Target, a thioesterase from Alphaproteobacteria: MTRHPPGKRADYRWFHTITTRWMDNDVFAHVNNVNYFSYFDTAVTLYEMTEQVVGLLEGPVHCVVAEVACRYHASLAFPDVVHVGIRVASIGRSSVRYEIGVFRNDEDVASAEGHFVHVFVERGAQKPVRIPDDARAKLERIAATGDLLKDQ

Starting design, a 90-residue minibinder: EPSVTLRIELPNKREAYEFLKGFFLGMWQLETELGRDIYFYVAQNAAPDGTVGITIEAPKEIYDLMVAKKAAGNPFMDFLDYDIEVEVHN

Backbone model:
């Protein structure tokens, strides 16, 4: 298993801040790592709502989660403040791969990093569809380097 | 360093959440006992029918310790009661 060094805040293009809750702590007084996936989902969803990438409740297209993954470097605990940074790593025909960094309090190095894949689907039948041109243009604005990495 | 890949399929997101919650609790107990953070990886893949595949990569040393603790009756290792496929990498 190859160890990846933690990334930095500067590696990410869009941020959302989440405060931890006492109820998120497990019996060992740390945020159970299962909650990190909800942090990813919250940040990606909020980005997509804020930038109008998709209509949350309306419109012919919405997103479903196909894949989420996380590498863990350090623990979180209440009352840590969680900063979730995202960037777009690749945009396929119907899917977008976000890369996610989780930053604890004022720390510049990530406590966790991972990725999150959304697939654009038609709202009724849930069949994958081509990412609309306007949505694609918005996703491109938070690409990792200004150039998109395809199918790495 | 030797590692393991753990794979399991669960029927829905709720079952996947419960499995992972248990796994993370076990992992965190080990971090506490060892006095250090453990580097590991977790992925979830959702199929169109709602089933969820989970893949975990962890050091073999850590997996062996979990198994030993399960055999000793440690309830924080009860996630090992699930039907998990294990692949060892040297």
């Amino acid at each position: 298993m190859t160890r990846h060094p933690p990334g930095k805040r500067a590696d990410y293009r869009w941020f959302h801040t989440i405060t931890t809750r006492w109820m998120d702590n497990d019996v060992f007084a740390h945020v159970n790592n299962v909650n990190y996936f909800s942090y990813f989902d919250t940040a990606v969803t909020l980005y997509e709502m804020t930038e109008q990438v998709v209509g949350l409740l309306e419109g012919p297209v919405h997103c479903v989660v196909a894949e989420v993954a996380c590498r863990y470097h350090a623990s979180l605990a209440f009352p840590d403040v969680v900063h979730v940074g995202i960037r777009v790593a690749s945009i396929g025909r119907s899917s977008v791969r976000y890369e996610i960094g989780v930053f604890r309090n004022d720390e510049d190095v990530a406590s966790a990093e991972g990725h999150f894949v959304h697939v654009f689907v038609e709202r009724g039948a849930q069949k994958p569809v081509r990412i609309p041109d306007d949505a694609r243009a918005k996703l491109e604005r938070i690409a990792a380097t200004g150039d998109l990495l395809k199918d790495q | 360093e030797p590692s393991v890949t753990l794979r399991i399929e669960l029927p829905n997101k709720r079952e996947a959440y419960e499995f992972l919650k248990g796994f993370f609790l076990g992992m965190w107990q080990l971090e506490t006992e060892l006095g250090r953070d453990i580097y590991f990886y977790v992925a979830q893949n959702a199929a169109p029918d709602g089933t969820v595949g989970i893949t975990i990569e962890a050091p073999k040393e850590i997996y062996d310790l979990m198994v030993a603790k399960k055999a000793a009756g440690n309830p924080f290792m009860d996630f090992l009661d699930y039907d998990i496929e294990v692949e060892v990498h040297n």

The site had three parts. The binder's second strand paired through backbone hydrogen bonds with the target strand running from Val65 to Tyr72. The binder's first helix lay against target Asn33, Val34 and Phe37 and the neighbouring loop carrying Asp26, Phe28 and His30. The binder loop before the paired strand met the target's N-terminal residues, Arg71 and His73. All structures and effects on binding described here were computed by a structure prediction model, not measured in a laboratory.

## Design 1: E57Q

Binder Glu57, on the third strand, only grazed target Met1. With E57Q, predicted affinity was essentially unchanged, and the starting design was retained. Gln57 packed against Met1, but trading the charge for this contact with the end of the target chain apparently mattered little.

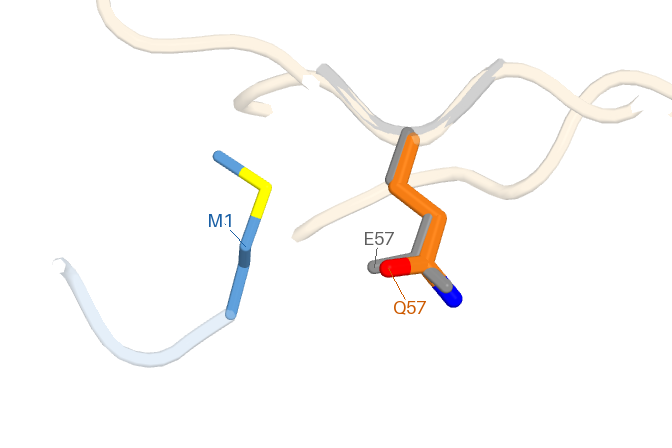
E57Q beside target Met1, with the old side chain in gray, the new one in orange and the target in blue. Dashes in these pictures mark polar contacts in a single prediction; the text follows the consensus of the predictions, so the two can differ.

## Design 2: Y39S

Binder Tyr39, in the loop before the paired strand, lay against target Met1, Arg3, Arg71 and His73 and hydrogen-bonded to the His4 backbone. Y39S left predicted affinity about level and was not kept. Ser39 bonded instead to the backbone of target Tyr72. Elsewhere, binder Asn45 gained a hydrogen bond to target Glu67, and binder Glu57 a salt bridge to Arg71. These polar contacts may have offset the loss of the ring.

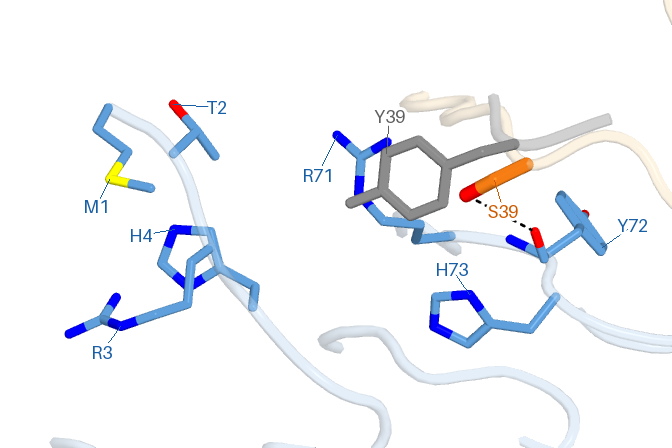
Y39S with target Met1 to His4 and Arg71 to His73.

## Design 3: K21T

Binder Lys21, on the first helix, made a backbone hydrogen bond to target Asn32. K21T had no clear effect on predicted affinity and was set aside. Thr21 only brushed target Asn32 and Val34, suggesting that neither the lysine nor its bond had contributed much.

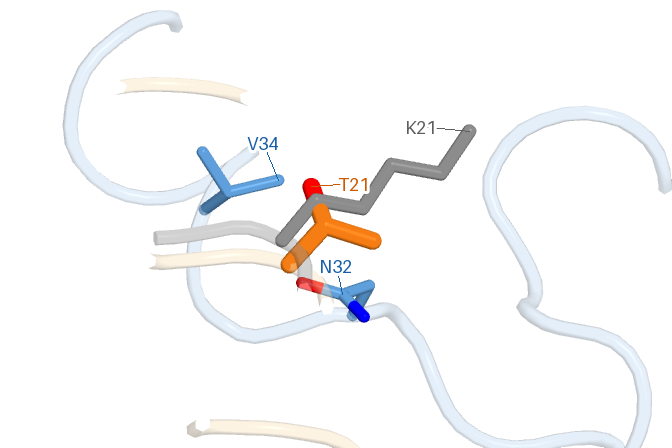
K21T with target Asn32 and Val34.

## Design 4: A46F

Binder Ala46, at the end of the paired strand, touched the target only through a backbone hydrogen bond with Ala66. A46F produced a large increase in predicted affinity and became the best design so far. Phe46 kept that bond and packed against target Val65, Ala66, Glu67 and Val68, while binder Ser3 gained a hydrogen bond to the backbone of target Met1. The ring probably buried strand surface that a methyl group could not reach.

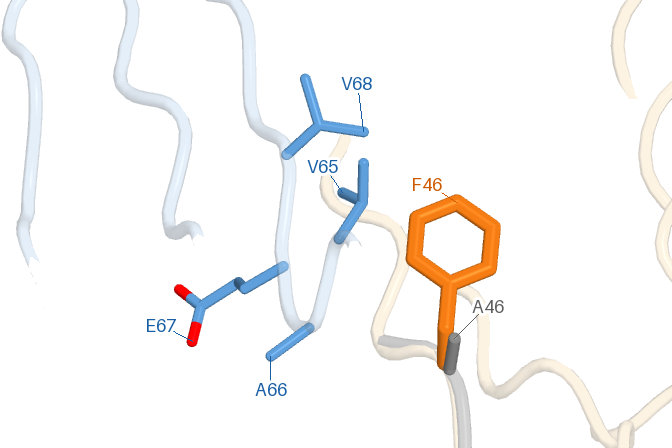
A46F with target Val65, Ala66, Glu67 and Val68.

## Design 5: Q29R

Binder Gln29, on the first helix, rested on target Phe28. Predicted affinity held steady with Q29R, and glutamine was retained. Arg29 found no stable partner, while binder Glu1 gained a backbone hydrogen bond with target Met1. The contact from position 29 therefore seemed dispensable.

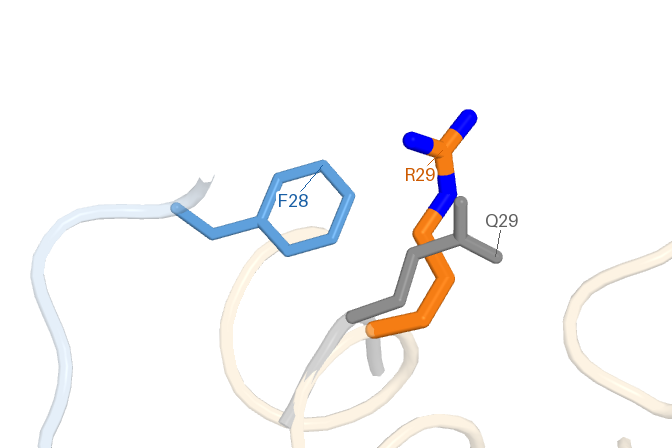
Q29R with target Phe28.

## Design 6: Y39L

Y39L put an aliphatic side chain in place of the binder tyrosine that spanned the target's N-terminus, Arg71 and His73. Predicted affinity decreased, and the mutation was dropped. Leu39 touched only Arg71, and binder Ser3 lost its hold on target Met1, although binder Asn45 gained a hydrogen bond to target Glu67. Unlike serine, leucine formed no replacement hydrogen bond of its own, which may explain its poorer fit in this polar region.

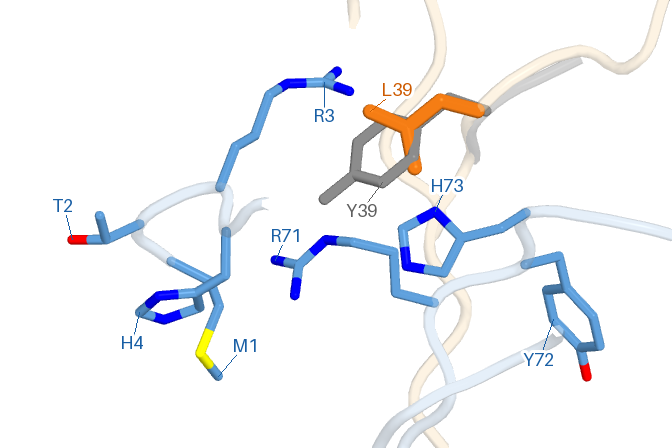
Y39L with target Met1 to His4 and Arg71 to His73.

## Design 7: K21V and N45R

In the best design so far, binder Lys21 made only glancing contact with target Asn32, and binder Asn45, on the paired strand, lay against target Glu67. Together, K21V and N45R increased predicted affinity, and both were carried forward. Val21 packed against target Val34, a plausible hydrophobic gain. Arg45 stayed against Glu67, where its opposite charge may have helped, although no salt bridge appeared. Neither mutation was tested alone, so the credit could not be assigned.

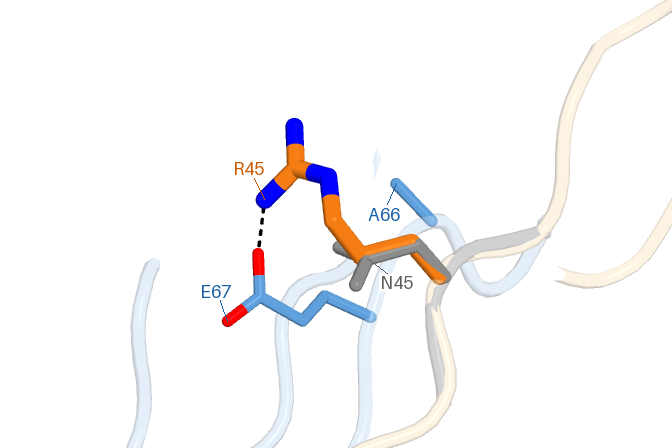
N45R with target Ala66 and Glu67.

## Design 8: F46V and F76V

Binder Phe46 covered target Val65, Ala66 and Val68, and binder Phe76, in a loop, lay on target Val27 and Phe28. When both became valine, predicted affinity decreased, so the phenylalanines stayed. Val46 kept only the backbone hydrogen bond, and Val76 had no lasting contact. Binder Phe24 and Gln44 also lost their packing against target Phe37 and Val68, respectively. Valine was probably too short to replace the rings, although the cost at each position could not be separated.

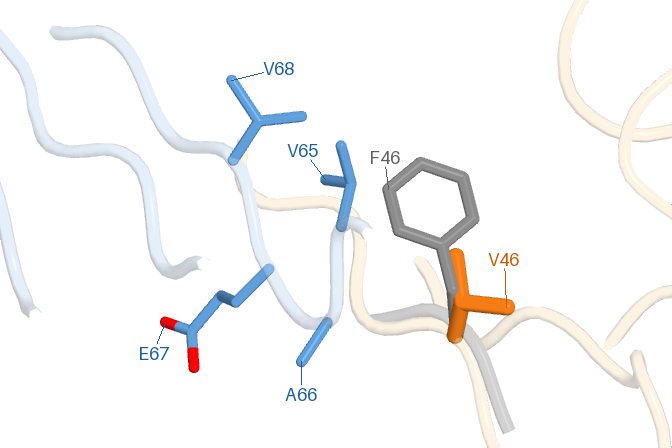
F46V with target Val65, Ala66, Glu67 and Val68.

## Design 9: Y39W

Binder Tyr39 still contacted target Met1, Arg3, Arg71 and His73, and now hydrogen-bonded to the backbones of Thr2 and His4. Y39W brought a decrease in predicted affinity and was discarded. Trp39 touched only Arg3, and binder Pro59 lost contact with Met1. The bulkier indole, lacking the hydroxyl, apparently could not fit between the target's N-terminus and its strand in the same way.

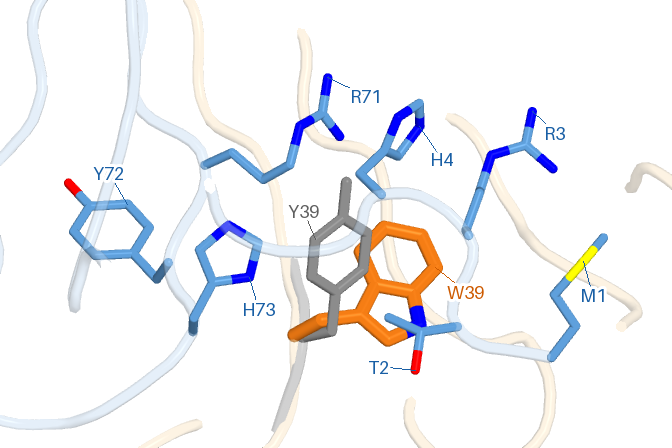
Y39W with target Met1 to His4 and Arg71 to His73.

## Design 10: Y39E

Y39E replaced the same binder tyrosine, lying between the target's N-terminus and Arg71, with an acid. Predicted affinity increased, making this the best design so far. Glu39 preserved packing against target Met1, Arg71 and His73 and the bond to the His4 backbone, and added a salt bridge to Arg71. Binder Glu57 also paired with that arginine. Contacts with Met1 shifted, with binder Glu1 gaining a backbone bond, Ser3 losing its bond and Glu57 its packing, and binder Phe76 left target Val27. The likely benefit was charge pairing achieved while keeping much of the tyrosine's reach.

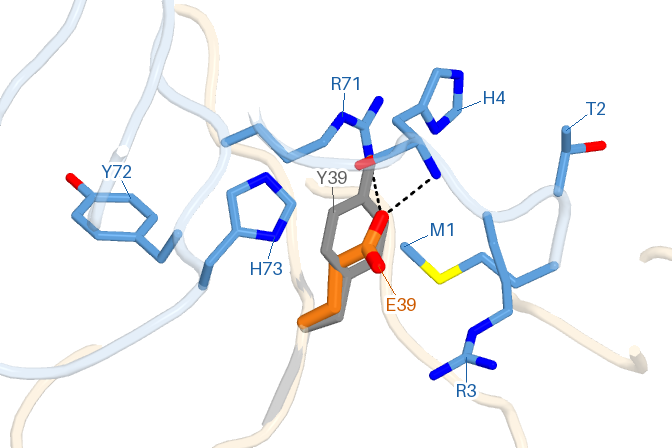
Y39E with target Met1 to His4 and Arg71 to His73.

## Design 11: E39D and Y41L

Binder Glu39 linked target Arg71 to the His4 backbone, and binder Tyr41, on the paired strand, lay over target Ala69 and Arg71. Combining E39D with Y41L decreased predicted affinity, and neither was kept. Asp39 retained the salt bridge and hydrogen-bonded to target His73, but no longer reached Met1 or His4. Leu41 contacted target Cys70 and Arg71 but not Ala69, and binder Glu1 and Pro59 lost contacts with Met1. Either shortened side chain could have contributed.

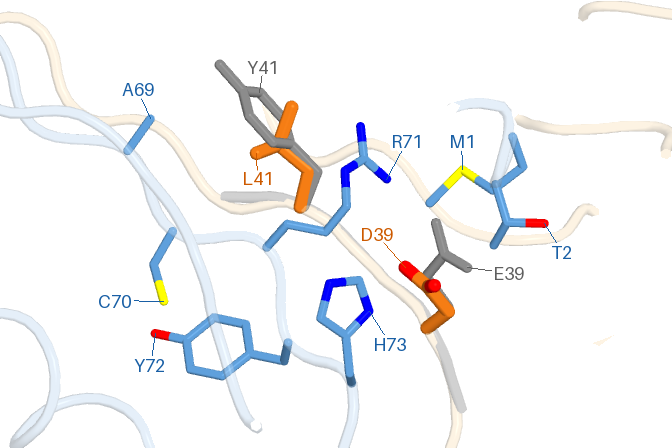
E39D and Y41L with target Met1, Thr2 and Ala69 to His73.

## Design 12: E1D

Binder Glu1 shared a backbone hydrogen bond with target Met1. E1D made no appreciable difference to predicted affinity and was not adopted. Asp1 formed the same bond, as expected for a contact that did not involve the side chain.

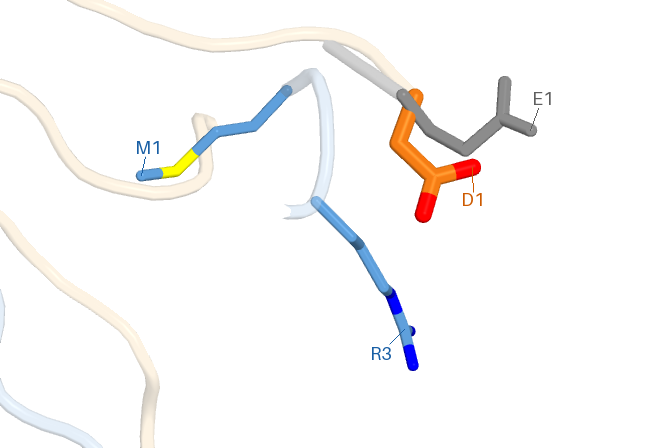
E1D with target Met1 and Arg3.

## Design 13: E57W

Binder Glu57 now formed a salt bridge with target Arg71. Predicted affinity decreased with E57W, and glutamate was retained. Trp57 packed against target Met1, while binder Ser3 and Glu39 lost their packing there. Loss of the salt bridge and crowding around Met1 were plausible causes. The earlier tolerance of E57Q was consistent with this, since glutamine is smaller and that background had no such bridge to lose.

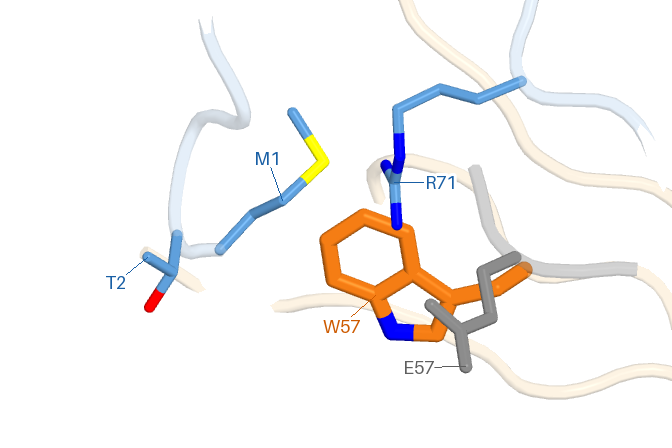
E57W with target Met1, Thr2 and Arg71.

## Design 14: Y41D

Y41D placed an acid where binder Tyr41 had covered target Ala69 and Arg71. The result was a decrease in predicted affinity, so tyrosine stayed. Asp41 formed a salt bridge with Arg71 but lost Ala69. Binder Glu39 exchanged its contacts with target Met1 and His4 for a hydrogen bond to His73, and binder Asp37 left target Ala74. Another acid near Arg71 apparently could not repay the lost ring packing and the disturbance to its neighbours.

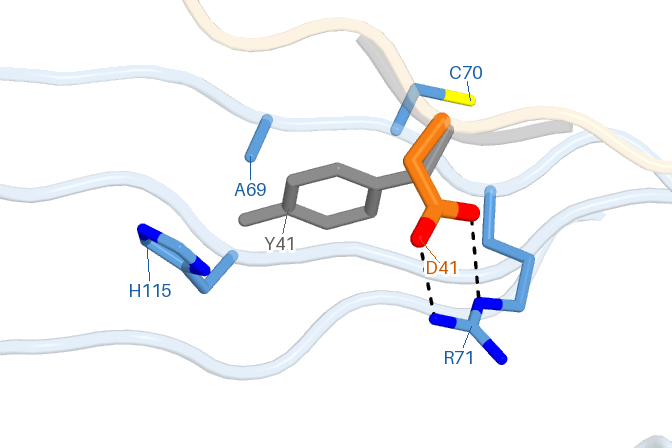
Y41D with target Ala69, Cys70, Arg71 and His115.

## Design 15: E39D

E39D alone shortened the binder glutamate that contacted target Met1, His4, Arg71 and His73. Predicted affinity decreased, and Glu39 was kept. Asp39 made only a hydrogen bond to His73, and binder Pro59 lost contact with Met1. Aspartate missed the target's N-terminus both here and in design 11, suggesting that length mattered as well as charge.

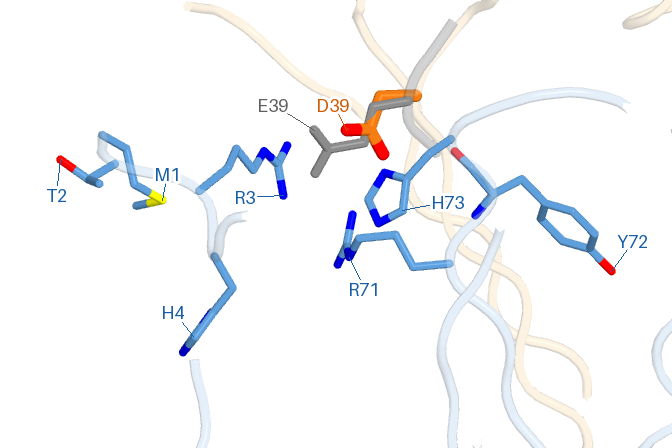
E39D with target Met1 to His4 and Arg71 to His73.

## Design 16: W28S

Binder Trp28, on the first helix, packed against target Phe28 and His30 and hydrogen-bonded to the latter. With W28S, predicted affinity increased, and the mutation was kept. Ser28 hydrogen-bonded to target Asp26 and His30 and still touched target Phe28. Binder Gln29 and Thr32 also settled onto that ring, and binder Val21 gained a backbone hydrogen bond to target Asn32. Removing the bulky indole probably let the helix sit closer to the target loop, with the hydroxyl suiting its polar side chains.

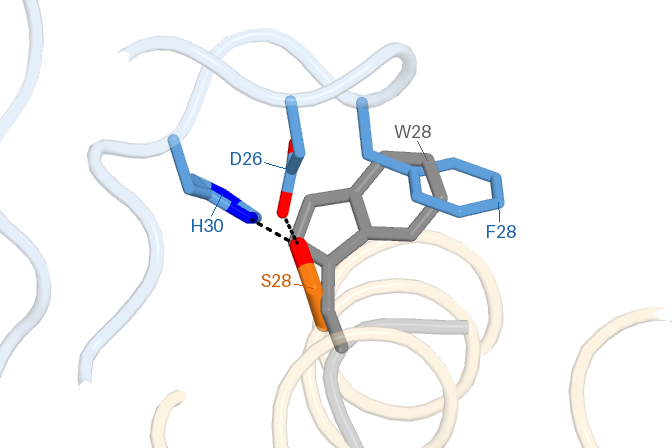
W28S with target Asp26, Phe28 and His30.

## Overall best design and site preferences

Design 16 was the best overall, with a large increase in predicted affinity over the start. It carried K21V, W28S, Y39E, N45R and A46F.

Final sequence: EPSVTLRIELPNKREAYEFLVGFFLGMSQLETELGRDIEFYVAQRFAPDGTVGITIEAPKEIYDLMVAKKAAGNPFMDFLDYDIEVEVHN

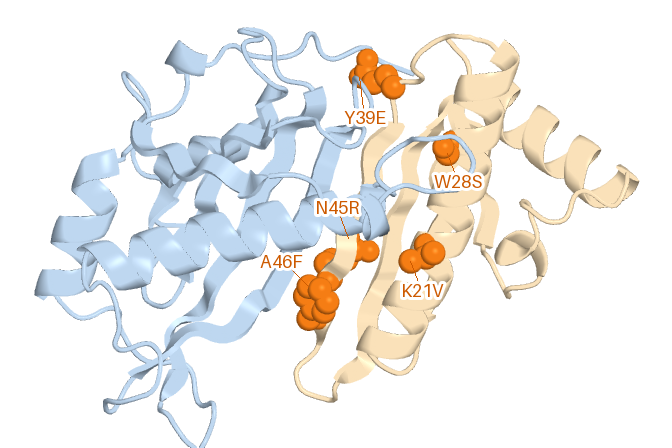
The final complex, with the target in pale blue, the binder in pale orange and side chains differing from the start as orange spheres.

The predictions favored a binder strand paired with the target's through the backbones of positions 40, 42, 44 and 46, with aromatic side chains covering the target strand. Binder Phe46 over target Val65 to Val68 gave the largest gain, and binder Tyr41 over target Ala69 and Arg71 fared better than aspartate. At binder position 39 they favored glutamate, long enough to reach both target Arg71 and the His4 backbone, supported by binder Glu57.

On the helix, they favored a small polar serine over tryptophan at position 28, facing target Asp26 and His30. Binder Val21 and Arg45 were supported only as a pair. Binder Tyr17, Phe24 and Leu25 supplied hydrophobic packing but were never varied, while positions 1 and 29 tolerated the changes tried. The choices to avoid, according to the predictions, were leucine, tryptophan or aspartate at binder position 39, aspartate at 41, tryptophan at 57, and shrinking Phe46 and Phe76 together.